The target was elongation factor 1-beta from Archaea, possibly a single domain of it.

Target sequence: MELNLAVNMRIMPEGVETDLNEIKEKLNGIVEKYGKVNSADAKPIAFGLKALEVVVLLNDKKGGTDEIQAEISKIFGVGEVDVTGMTLI

Starting antibody Fv, numbered sequentially along each chain: VH: QVQLVQSGAEVKKPGSSVKVSCKASGYFVNKKYLSWVRQAPGQGLEWIGGIVQKSGKTNYNAKFQGRVTITVDKSTTTAYMELSSLRSEDTAVYFCARVYFLEDNGPHVVWGQGTTVTVSS VL: DIQMTQSPSSLSASVGDRVTITCKASQSISNNLAWYQQKPGKAPKFLIYAASSRASGVPDRFSGSGSGTDFTLTISSLQPEDFATYFCQQYDSSPATFGQGTKLEIK

Every structure and binding outcome described here was predicted by computation rather than measured.

The first variant changed VL tyrosine 91 to phenylalanine, in CDR-L3, and ranked better than the starting design. The tyrosine had lain against target Pro44, Ile45, Ala46 and Gly48 and hydrogen-bonded to the Ile45 backbone. Phenylalanine kept the packing without that bond, and VL Phe46 gained contact with target Ile45. A plain aromatic ring may suit this largely nonpolar stretch because burying a hydroxyl can cost more than its hydrogen bond repays. This variant became the baseline.

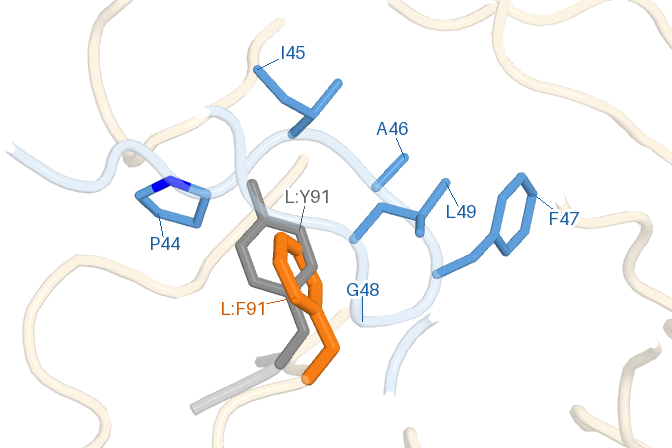
VL tyrosine 91 (gray) to phenylalanine (orange), with target residues Pro44 through Leu49 (blue). Only one of the repeated predictions is pictured each time, with dashes for its possible hydrogen bonds; the text follows the consensus of the predictions, so the two can differ.

Changing VH phenylalanine 101 to lysine and VH asparagine 105 to proline, both in CDR-H3, was computed to be strongly unfavorable. The phenylalanine had covered target Arg10, Met12 and Ile45, whereas lysine lay against target Glu80 and formed a salt bridge with Asp82. VH position 105 only grazed target Arg10 in either form. The new charge pair apparently could not replace the ring's packing, although this variant alone did not separate the substitutions.

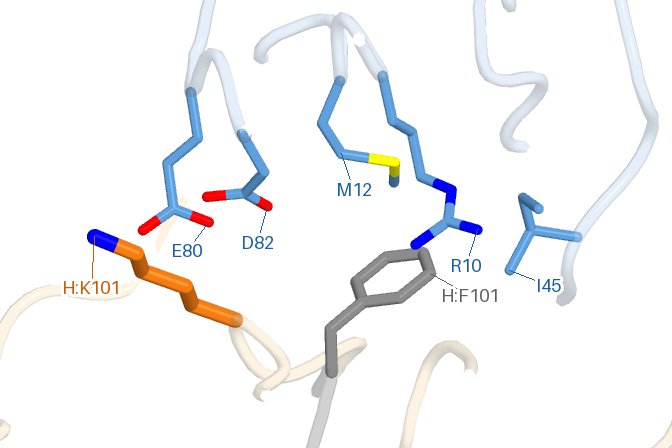
VH phenylalanine 101 to lysine, with target Arg10, Met12, Ile45, Glu80 and Asp82.

VH serine 35 to aspartate, in CDR-H1, left the ranking essentially unchanged. Both side chains touched target Phe47, which gained contact with VH Val37 and Trp47 while losing VH Val109. VH Lys32 also reached target Gly79. These rearrangements brought no clear advantage, and serine was retained.

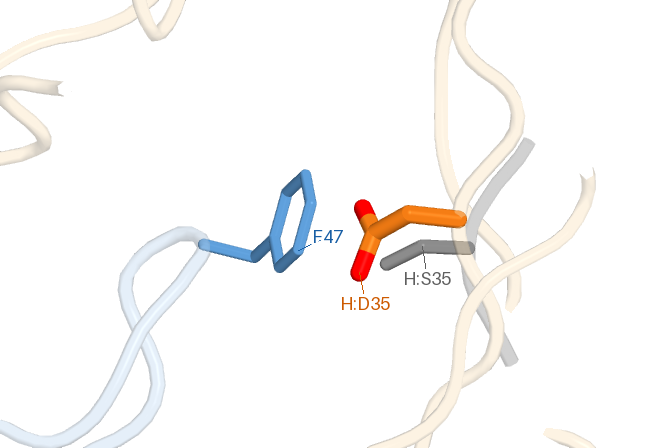
VH serine 35 to aspartate, with target Phe47.

On its own, VH asparagine 105 to proline ranked worse than the baseline. The asparagine's marginal contact with target Arg10 gave way to no consistent contact. So small a loss hardly explained the result, and proline may instead have constrained the CDR-H3 backbone. The larger penalty of the earlier pair suggested that lysine at VH position 101 had done additional harm.

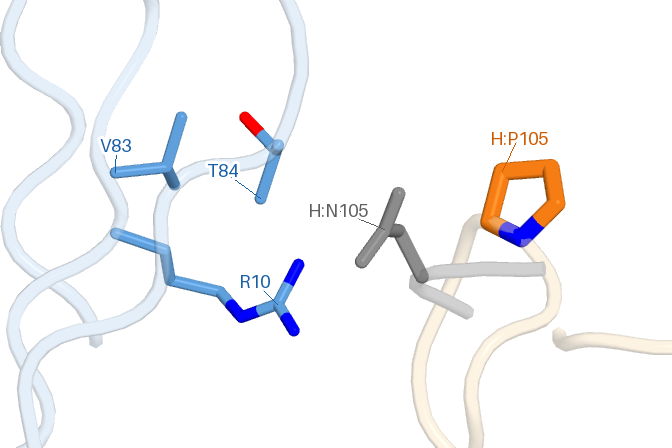
VH asparagine 105 to proline, with target Arg10, Val83 and Thr84.

The framework substitution VL tyrosine 49 to isoleucine made the design much less likely to bind, by the model. Tyrosine had spanned target Lys43 and Ile45, but isoleucine reached only Ile45. The salt bridge from VH Lys57 to target Glu17 also disappeared, as did the contacts of VH Val99 with target Leu49 and VL Asn31 with target Pro44. The broad ring probably helped seat the target in a way that a shorter, branched side chain could not.

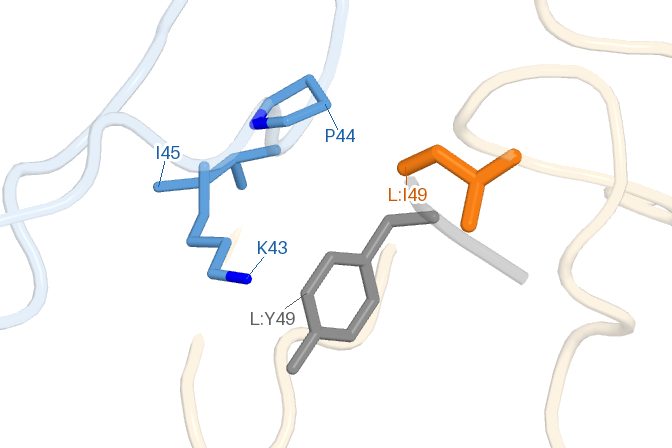
VL tyrosine 49 to isoleucine, with target Lys43, Pro44 and Ile45.

VH valine 52 to isoleucine, in CDR-H2, combined with VL alanine 96 to valine, in CDR-L3, was predicted to stabilize the complex. The contact at VH position 52 moved from target Glu14 to Gly15, and VL Val96 reached target Phe47, where alanine had made no lasting contact. That target residue lost VH Val109 but gained VH Val37, VH Trp47 and a hydrogen bond from VL Gln89 to its backbone. Fuller enclosure of the ring was a plausible cause, though neither substitution was tested alone. Both were carried into the new baseline.

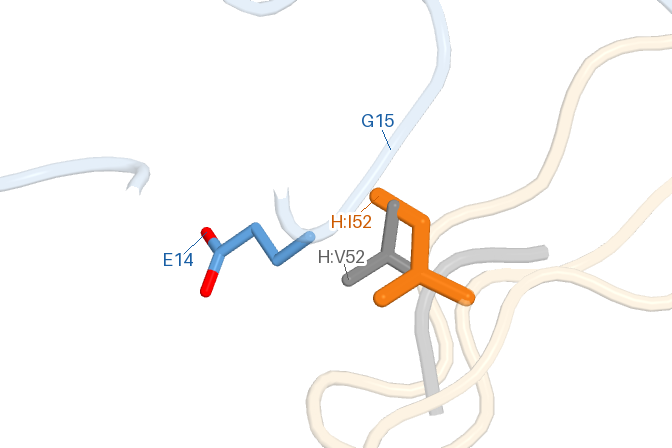
VH valine 52 to isoleucine, with target Glu14 and Gly15.

Changing VH lysine 32 to arginine, in CDR-H1, was computed to be roughly neutral. Arginine preserved the salt bridge with target Glu80 and added some packing against it. Either positive side chain seemed adequate beside this carboxylate, and the baseline kept lysine.

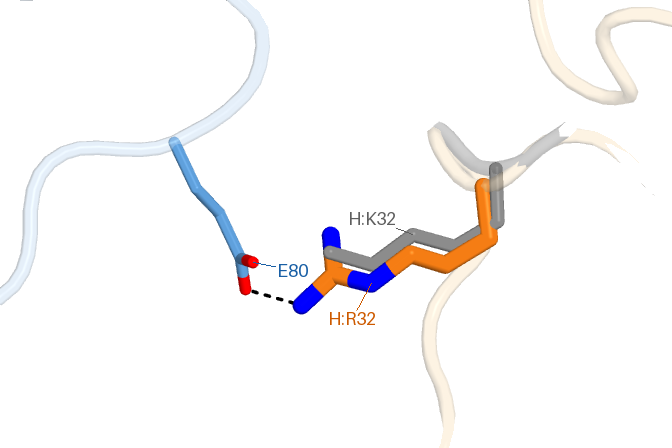
VH lysine 32 to arginine, with target Glu80.

The variant carrying VL alanine 50 to tyrosine, in CDR-L2, ranked far worse. Alanine had sat against target Lys43 and Pro44, close enough for a main-chain hydrogen bond with Pro44. Tyrosine still touched Lys43 and bonded to the Pro44 backbone, but the binding pose shifted. VH Val99 lost target Ile45 and Leu49, and VH Lys57 lost its salt bridge, while new contacts formed at VH Tyr33 and Lys54. The ring was probably too bulky for such a close approach.

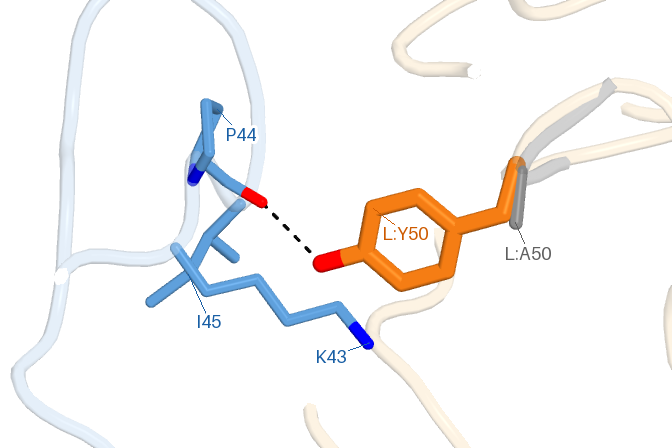
VL alanine 50 to tyrosine, with target Lys43, Pro44 and Ile45 and the old binder overlaid on the new pose.

Reverting VL phenylalanine 91 to tyrosine was predicted to destabilize the complex greatly. Phenylalanine had contacted the whole target stretch from Pro44 to Gly48. Tyrosine lost Gly48 and did not recover its original hydrogen bond. As in the preceding variant, VH Val99 parted from target Ile45 and Leu49, and VH Lys57 from target Glu17. The comparison thus favored phenylalanine in both backgrounds, suggesting that the hydroxyl was poorly accommodated.

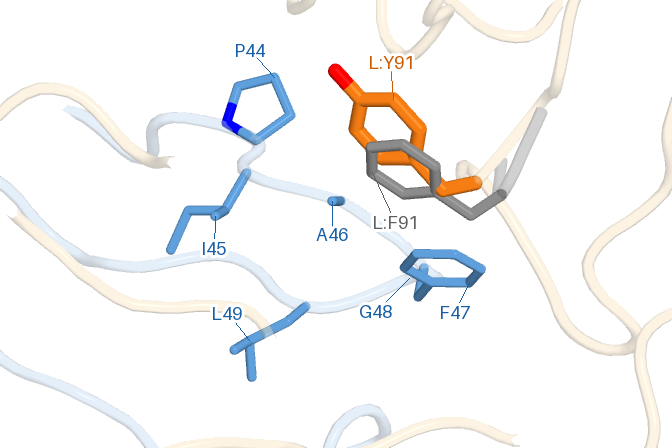
VL phenylalanine 91 to tyrosine, with target residues Pro44 through Leu49.

With VH tyrosine 33 to phenylalanine in CDR-H1 and VH phenylalanine 101 to histidine in CDR-H3, the model judged binding less likely. VH position 33 kept target Val16 but lost Leu49. Histidine kept target Arg10 and Met12 and hydrogen-bonded to Asp82, but lost Ile45. Each substitution gave up a nonpolar contact, so either could have contributed.

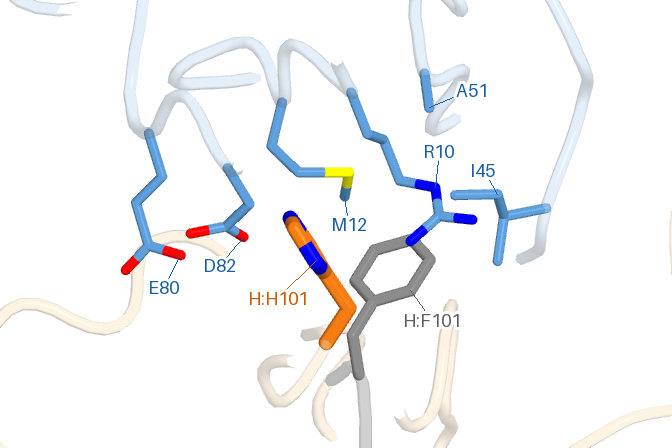
VH phenylalanine 101 to histidine, with target residues including Arg10, Met12, Ile45 and Asp82.

VH alanine 97 to tyrosine, at the base of CDR-H3, was computed to be highly unfavorable. Alanine had lined the pocket around target Phe47. The variant could not be placed reliably on the target, leaving no new contacts to interpret. Tyrosine may have filled the space that the target's ring needed.

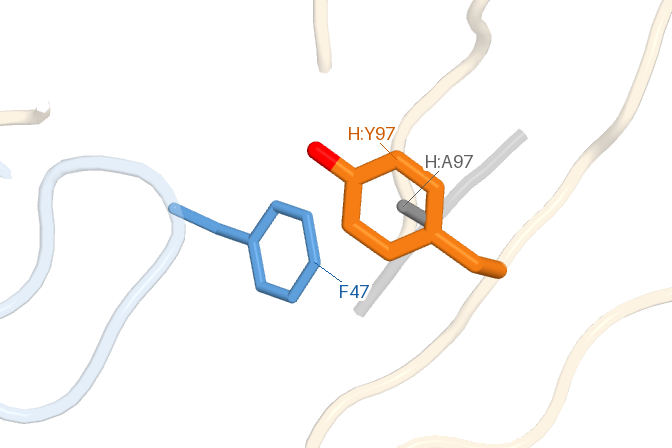
VH alanine 97 to tyrosine, with target Phe47.

The substitution VH isoleucine 52 to aspartate ranked about level with the baseline. Aspartate maintained contact with target Gly15 while placing its negative charge near that of target Glu14, and VH Val109 regained target Phe47. This tolerance suggested that a hydrophobic side chain was not essential here. Isoleucine nevertheless stayed in the baseline.

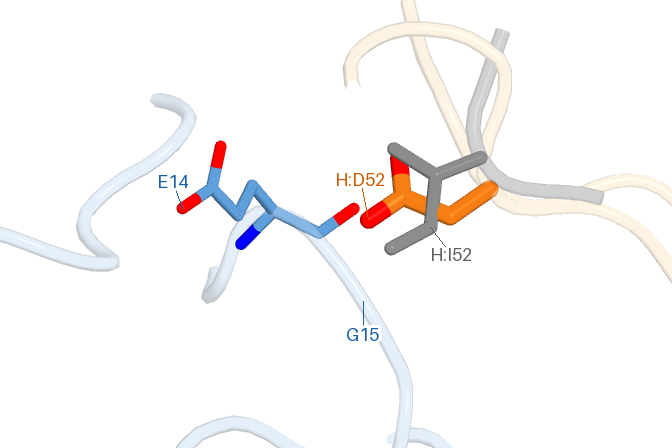
VH isoleucine 52 to aspartate, with target Glu14 and Gly15.

VL glutamine 89 to valine, in CDR-L3, was predicted to destabilize the complex. Glutamine had both touched target Phe47 and hydrogen-bonded to its backbone, whereas valine made no persistent contact. VH Trp47 and VL Phe98 also lost that target residue, although VH Val109 gained it. This part of the pocket seemed to need glutamine's reach and polar amide more than added hydrophobicity.

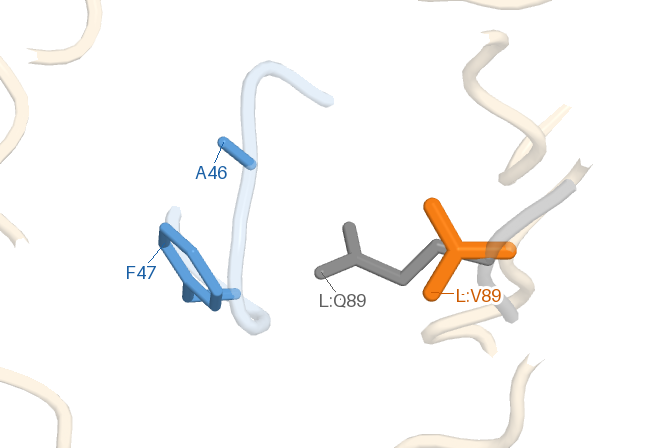
VL glutamine 89 to valine, with target Ala46 and Phe47.

A variant pairing VH serine 35 to threonine with VH proline 107 to glutamate, the latter in CDR-H3, ranked worse. Threonine touched target Phe47 as serine had, but glutamate abandoned the proline's contact with target Ile45. New contacts from VH His108 to target Ile45 and VH Val99 to target Phe47 evidently did not compensate. Since VH position 35 had tolerated aspartate, loss of the proline was the likelier cause, though it was not isolated.

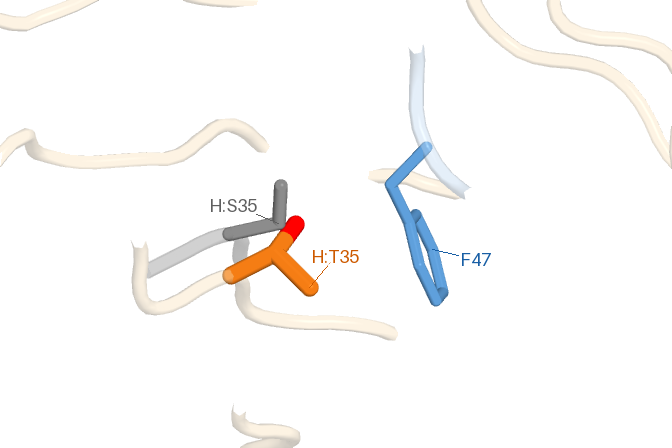
VH serine 35 to threonine, with target Phe47.

By the model, changing VH valine 99 to methionine in CDR-H3 made binding less likely. Methionine retained the valine's contacts with target Ile45 and Leu49 and added Met12, so the contacts did not explain the result. A long, flexible side chain may have been costlier to hold in place than compact valine.

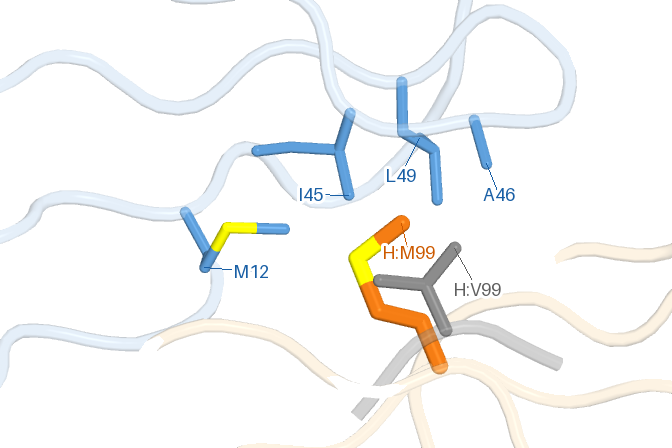
VH valine 99 to methionine, with target Met12, Ile45, Ala46 and Leu49.

Together, VH isoleucine 52 to arginine and VL valine 96 to phenylalanine were computed to be unfavorable. Arginine added salt bridges with target Glu14 and Glu17, and phenylalanine reached target Gly48 as well as Phe47. However, target Phe47 lost its backbone hydrogen bond from VL Gln89 and its contact with VL Phe98. Crowding of the pocket may have outweighed the new charge pairs, but the two effects were not separated.

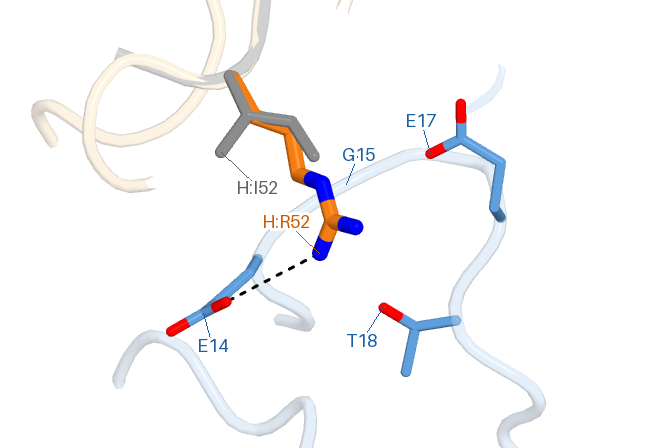
VH isoleucine 52 to arginine, with target Glu14, Gly15, Glu17 and Thr18.

VH tyrosine 33 to lysine ranked far worse than the baseline. Lysine kept the contact with target Val16 but not Leu49, and VH Phe101 lost target Ile45. Leu49 had also been lost in the variant with phenylalanine here, which suggested that the full tyrosine side chain was best able to bridge these nonpolar target residues.

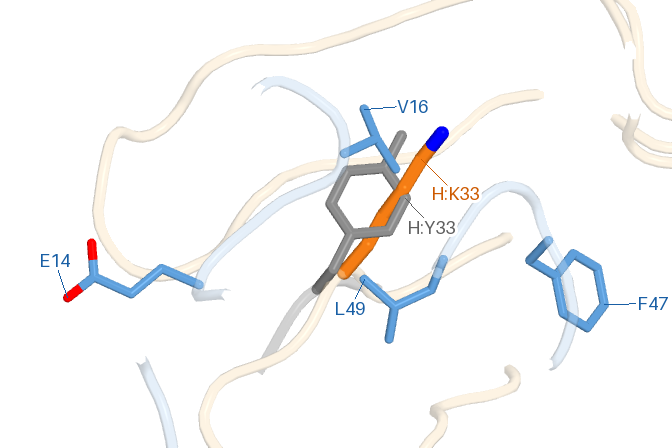
VH tyrosine 33 to lysine, with target Glu14, Val16, Phe47 and Leu49.

The best design overall carried VH valine 52 to isoleucine, VL tyrosine 91 to phenylalanine and VL alanine 96 to valine. It ranked far better than the starting design, and its interface was predicted with moderate confidence.

Final design: VH: QVQLVQSGAEVKKPGSSVKVSCKASGYFVNKKYLSWVRQAPGQGLEWIGGIIQKSGKTNYNAKFQGRVTITVDKSTTTAYMELSSLRSEDTAVYFCARVYFLEDNGPHVVWGQGTTVTVSS VL: DIQMTQSPSSLSASVGDRVTITCKASQSISNNLAWYQQKPGKAPKFLIYAASSRASGVPDRFSGSGSGTDFTLTISSLQPEDFATYFCQQFDSSPVTFGQGTKLEIK

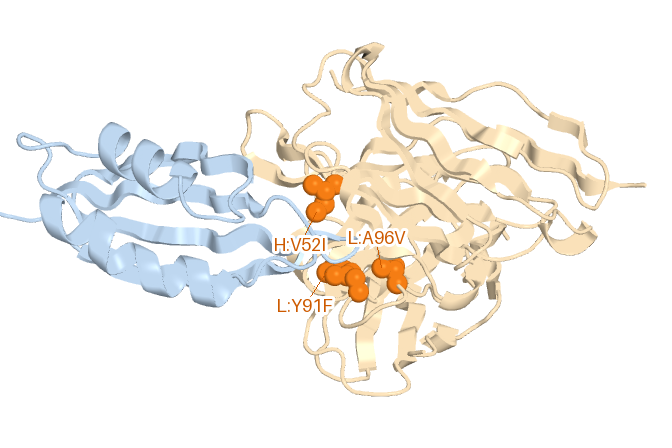
The final complex, with the target in pale blue, the binder in pale orange and the side chains that differ from the start as orange spheres.

The predictions favored a binder that gripped the target segment from Lys43 to Leu49 and enclosed Phe47 between its two chains. That pocket was lined by VH Ser35, Val37, Trp47, Ala97 and Trp111 and by VL Gln89, Phe91, Val96 and Phe98. It fared best with a small residue at VH 97, a hydrogen-bonding glutamine at VL 89, a ring without a hydroxyl at VL 91 and probably a modest aliphatic side chain at VL 96. Around it, the model preferred tyrosines at VH 33 and VL 49, phenylalanine at VH 101, compact residues at VH 99 and VL 50, and probably proline at VH 107. VH Lys32 and Lys57 paired with target Glu80 and Glu17, respectively, while VH positions 32, 35 and 52 tolerated some change.

The predictions disfavored added bulk at VH 97, VH 99 or VL 50, proline at VH 105, and replacement of the aromatic residues tested with charged or shorter side chains. Variants that gained salt bridges while losing existing packing against target Ile45 or Phe47 ranked worse.